Designing a minibinder against a DUF600 protein

The target is a DUF600 domain-containing protein from Bacilli: MTKIFEDEFMEVQSDMVSLCLEYIESKADNIYIYASNENNSLTFNVFFEIKGQIATTNEVNKILSSLNMKVDDSIERRRAILKIGVQDLQKIISICTKYNQPVPTEMKLVYNVNSNSLDAHYQYENIYSNTDKASYDIFSEWMQQIKNK

The starting binder has 92 residues: RLRTFRYSDDRGLIVIVSVQPNDDDPDALDVRVRVILNGRVLVDLRIIFPGDEEIIRIRLDDVGIEVYVFIFRLDDDGDVEVFIDVEYDDDQ

Co-folded model of the target and the binder:
Amino acid sequence: MTKIFEDEFMEVQSDMVSLCLEYIESKADNIYIYASNENNSLTFNVFFEIKGQIATTNEVNKILSSLNMKVDDSIERRRAILKIGVQDLQKIISICTKYNQPVPTEMKLVYNVNSNSLDAHYQYENIYSNTDKASYDIFSEWMQQIKNK
Amino acid sequence: RLRTFRYSDDRGLIVIVSVQPNDDDPDALDVRVRVILNGRVLVDLRIIFPGDEEIIRIRLDDVGIEVYVFIFRLDDDGDVEVFIDVEYDDDQ
């Protein structure tokens, strides 16, 4: 039985979410994943919402400690998470190519842990390559938007 | 000012990551990634890095090499840590 494009795409997207969920040990309320494929480079990053506060991978224990909680935030673990995430993005690209589908330049995933629901948004045109911004600027702007809500 | 991080091996691969302060934004870093195989420059990538952490994956499909560059900004001094991982497709 052959998988169809949507099944393969969503499976890898679910792997991205599961990766970040494992990092935070399900102790976040929302997980925000940013993946970028532009300018011959792939990037992957994540931030978390924990009890109304926004934190990157190296900031989560500042919030969790006030809740008597902790995760492993070592550079080695953060490095492993980023590597696996960008490998998943490469799988997405390979799947899109295999099925002759448009390849995203940007993926923004918002996963609500309590409701087990995922909102996904994709772009297919260059976001930053024709600007004075880098991919991290887009990620940072998104994180700031969430902080200001 | 200029920091250089280097990977090299006995297969003729050299990866050079250069980091320096951005002239226009003191909170940002100019990053240059070069991948050199047997004396030929295969990749010469320039980015601006304003954040705390970044991963860049470069796949060289025709030679079966994947290069991962990790950049982590340290809190205290504005210093960075750079890690360079290289993976070869096992096709021998």

The site combines a target helix, where greasy I75, L82 and V86 lie among positively charged R78, R79 and K83, with a strand from S41 to N45 and a patch around Y136. The binder faces it mainly with strands 5, 6 and 7.

All structures and binding outcomes here come from computation rather than experiment. Each round applies its swaps to the template, the best design so far. Residues belong to the binder unless marked as the target's.

Y68, on strand 6, rests against target K83, V86 and Q87 and hydrogen-bonds to the last. Does Y68W improve, impair or maintain binding? It is predicted to impair it greatly. No reliable bound structure emerges, perhaps because the larger ring crowds the target helix.

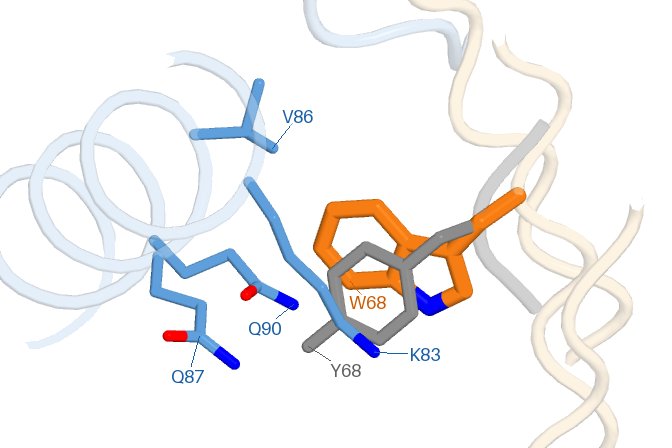
Y68W, with the old side chain gray, the new one orange, and target K83, V86, Q87 and Q90 blue. Throughout, dashed lines are the polar contacts of just the one model drawn; the description keeps to bonds found in a majority of the models.

Consider F70R+V86I. F70, on strand 6, lies against target R79 and K83, while the binder's V86, on strand 7, has no lasting contact. Does the pair raise, lower or preserve predicted binding? It lowers it sharply, leaving the binder's placement uncertain. Arginine may be repelled by those positive charges, though neither swap is tested alone.

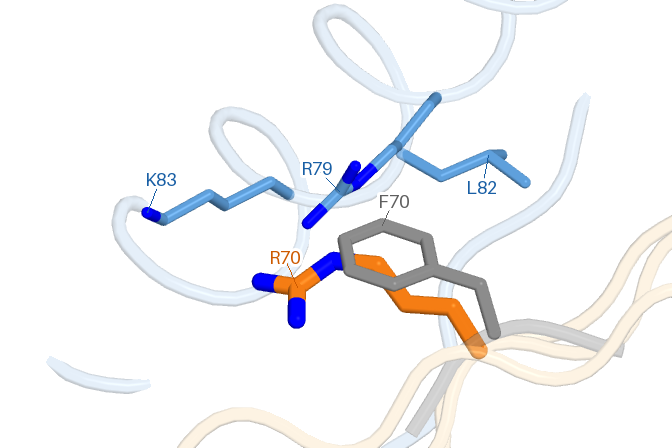
F70R beside target R79, L82 and K83.

On strand 7, F83 touches target I75 and R79, and E87 forms a salt bridge with target K83. Is F83A+E87Y bad news for binding? Yes, the prediction is very bad. No convincing complex forms, plausibly because a broad ring and a charge pair disappear together.

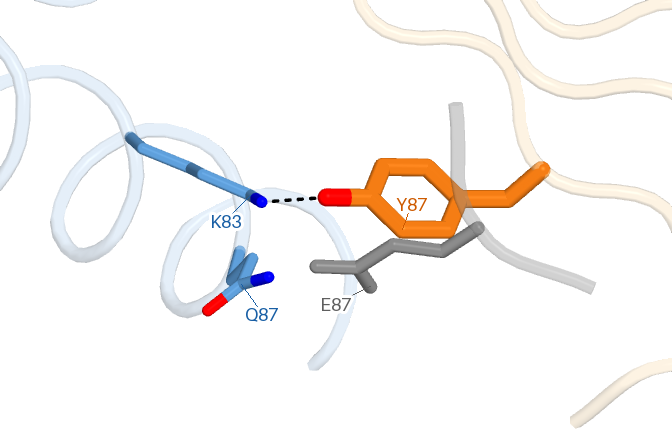
E87Y beside target K83 and Q87.

I55, on strand 5, nestles against target L82, K83 and V86. If I55Q were built, would it beat the template? Probably not; it is predicted to fall far short. Its position on the target is unresolved, and a polar amide likely suits this greasy spot poorly.

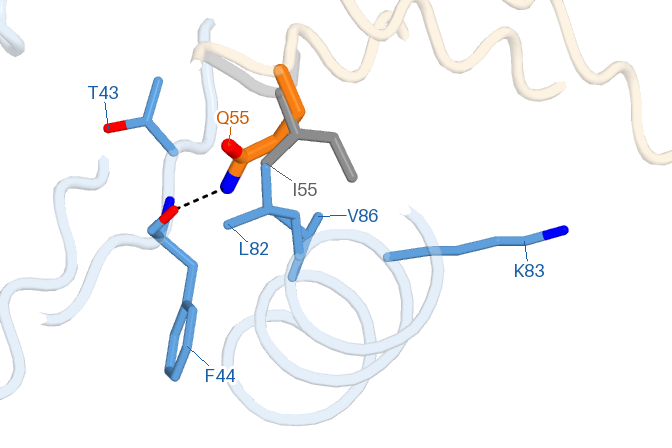
I55Q among target F44, L82, K83 and V86.

R46, on strand 4, has no regular partner on the target, while Y68 meets target K83, V86 and Q87. Does R46T+Y68I help, hurt or maintain binding? It is expected to hurt. With two swaps and no dependable structure, the cause stays open.

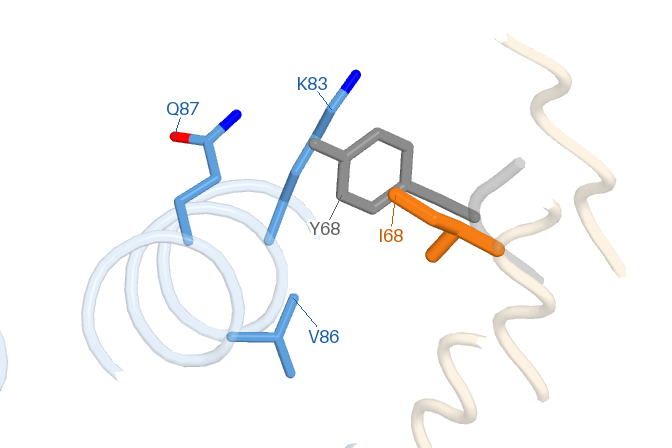
Y68I beside target K83, V86 and Q87.

Consider D85N, on strand 7, where the aspartate pairs with target K83. Does predicted binding rise, fall or hold? It falls. The complex cannot be modelled with confidence, but neutral asparagine cannot form a salt bridge, which suggests the charge matters.

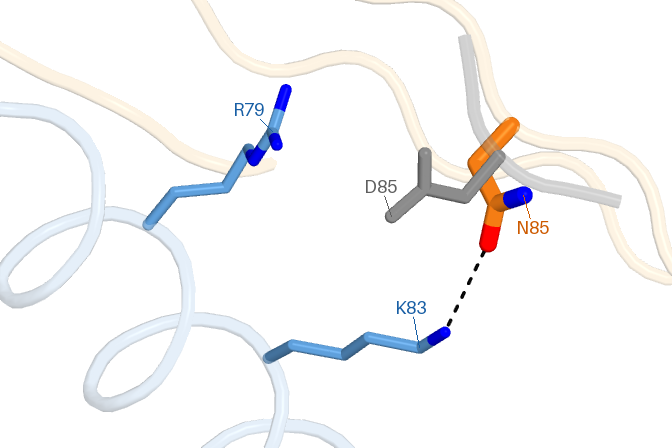
D85N near target R79 and K83.

The template is still the starting design, with Y68 against target K83, V86 and Q87. Is Y68T bad news for binding? No, it is very good news in the prediction, and this becomes the template. T68 makes no steady contact itself. However, I55 trades target K83 for target F44, F49 reaches target Y136, and R59 gains a backbone hydrogen bond with target N40. Removing the ring may let the binder settle along the target strand.

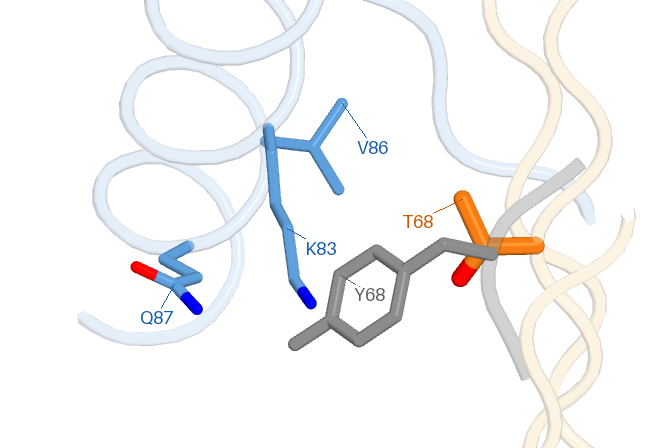
Y68T beside target K83, V86 and Q87.

E53, on strand 5, hydrogen-bonds to target T57, touches target L82 and forms a salt bridge with target R78. Would E53V outdo the template? Probably not; its computed binding is far weaker. Valine makes a backbone hydrogen bond to target N45, and L74 reaches target I75, but these apparently cannot replace glutamate's reach and charge.

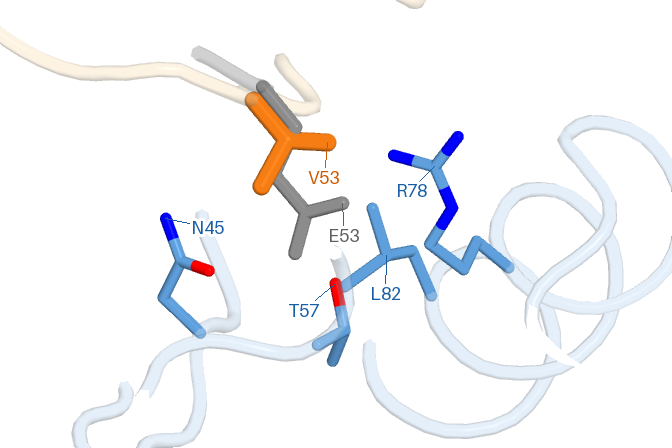
E53V among target N45, T57, R78 and L82.

F49, on strand 4, leans on target Y136, and F83 on target I75 and R79. Does F49Y+F83I improve, impair or maintain binding? It is predicted to impair it severely. No trustworthy structure results, so this round cannot divide the blame.

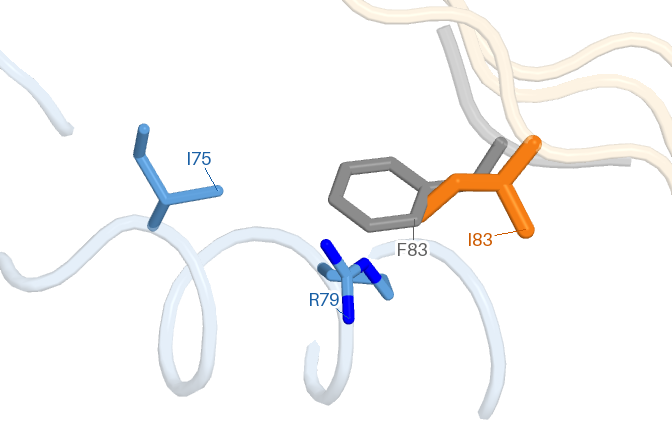
F83I, from the paired swap, beside target I75 and R79.

Consider F83I alone, replacing that same ring against target I75 and R79. Does it raise, lower or preserve predicted binding? It lowers it greatly. Isoleucine keeps only target R79, and F49 loses target Y136. The shorter, branched side chain seems unable to span what the ring covers.

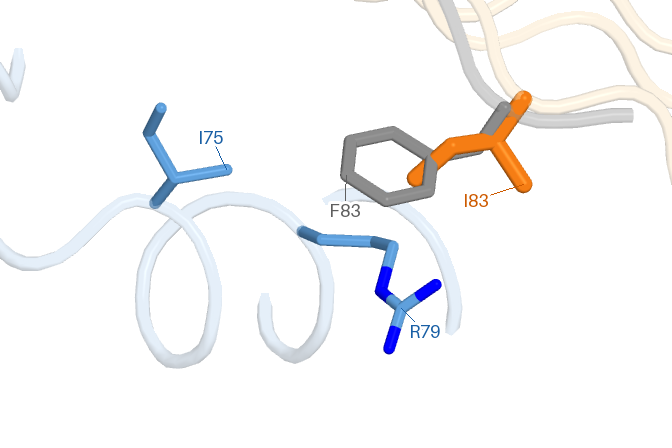
F83I beside target I75 and R79.

D61 sits in a loop with no persistent target contact. Is D61P bad news for binding? No, predicted binding improves, and the swap joins the template. Proline only grazes target N40, but R59 now rests against that residue. A stiffer loop may steady the end of strand 5.

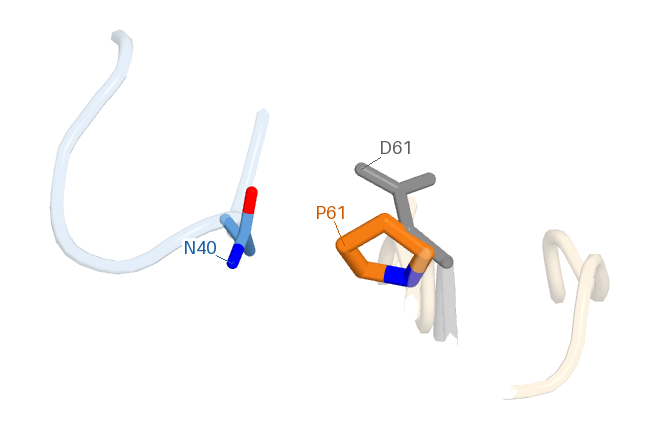
D61P near target N40.

T68 has no steady hold on the target in this template. Would restoring tyrosine with T68Y beat it? Probably not; it is modelled as far worse. The ring meets target K83 and V86, and I55 and E87 regain target K83. Meanwhile I47, I55 and R59 lose their links to target A134, F44 and the N40 backbone, respectively. Extra contact with the helix appears to cost a better fit along the strand.

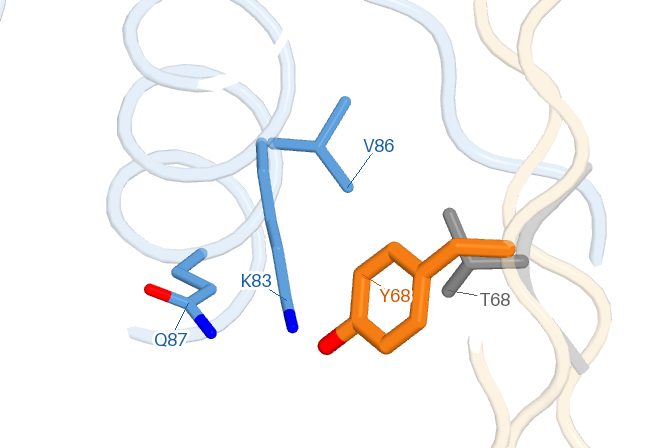
T68Y beside target K83, V86 and Q87.

Loop residue P50 touches target Y136. R57, on strand 5, pairs backbones with target L42, lies against target L42, V86 and Q90, and hydrogen-bonds to the last. Does P50S+R57L help, hurt or maintain binding? It is predicted to help, and both swaps enter the template. Leucine keeps all but the hydrogen bond to target Q90, while serine just brushes target Y136. D52 gains contact with target N58 and a backbone hydrogen bond to target R78, and T68 bonds to target K83 as D85 lets go of it. Leucine may suit its greasy neighbours, or serine may free the loop; neither can be credited alone.

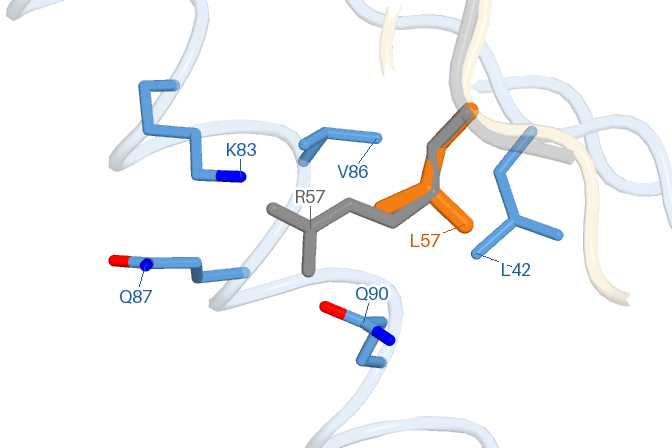
R57L among target L42, V86 and Q90.

Consider E53I, replacing the glutamate that engages target T57, R78 and L82. Does predicted binding rise, fall or hold? It falls steeply. Isoleucine touches target R78 and L82 and makes a backbone hydrogen bond to target N45, but the salt bridge and the bond to target T57 vanish. D52 and E54 each lose a hydrogen bond too. As with valine, a greasy side chain seems a poor substitute for the acid.

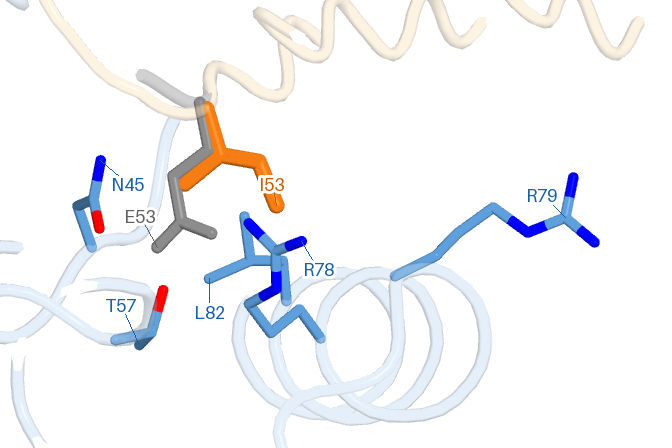
E53I among target N45, T57, R78 and L82.

F72, on strand 6, covers target I75, R78, R79 and L82. Is F72D bad news for binding? Yes, predicted binding weakens. Aspartate keeps target I75 and forms a salt bridge with target R78, but gives up target R79 and L82. The charge pair probably repays only part of the lost packing.

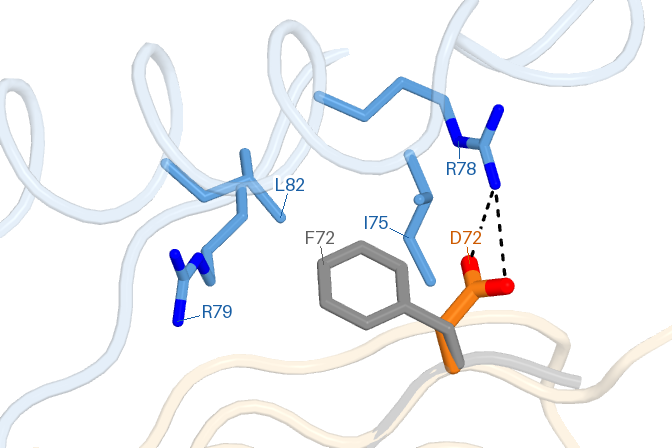
F72D among target I75, R78, R79 and L82.

F72 spans that patch, sharing target I75 and R79 with F83. If F72I+F83L were built, would it beat the template? Probably not; it is expected to fall far short. I72 retains only target I75, and L83 only target R79. Greasiness alone appears insufficient without the breadth of the rings.

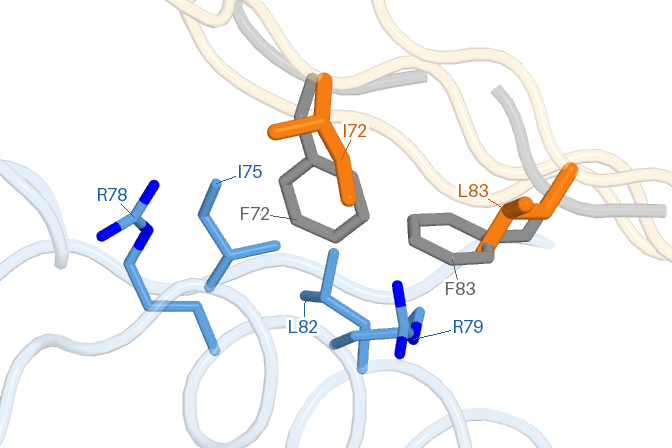
F72I+F83L among target I75, R78, R79 and L82.

I48, on strand 4, only skims target D137. Does I48L improve, impair or maintain binding? It is predicted to roughly maintain it, and the template stays. Leucine skims the same residue, which may explain the tolerance. I47 loses target A134 and D52 loses two hydrogen bonds, so the contacts do not fully account for the tie.

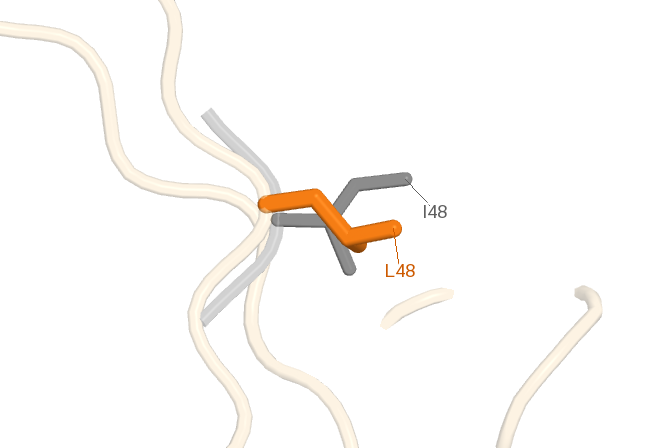
I48L, with no target residue close enough to be drawn.

The best design overall carries P50S+R57L+D61P+Y68T. Its complex is confidently modelled, and it is predicted to bind far better than the start: RLRTFRYSDDRGLIVIVSVQPNDDDPDALDVRVRVILNGRVLVDLRIIFSGDEEIILIRLPDVGIEVTVFIFRLDDDGDVEVFIDVEYDDDQ

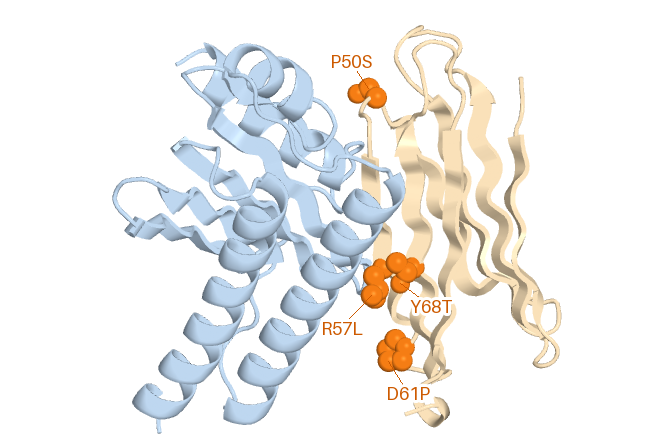
The final complex, with the target pale blue, the binder pale orange and side chains that differ from the start as orange spheres.

What does this target want from a binder? The predictions favor a strand 5 that makes backbone hydrogen bonds from positions 57 and 59 to target L42 and N40, with greasy I55 against target F44, L82 and V86. They favor phenylalanines at 72 and 83, and probably 70, spread over the target helix, where even arginine and lysine offer carbon chains to lie against. Acids belong at 53, facing target T57 and R78, and at 85, which ends up paired with target R79. Small, polar threonine is preferred at 68 and proline at 61, along with serine 50 and leucine 57 as a pair.

The predictions argue against a large ring at 68, a polar side chain at 55, removing the charge at 53 or 85, shrinking the rings at 72 and 83 and, less certainly, a positive charge at 70.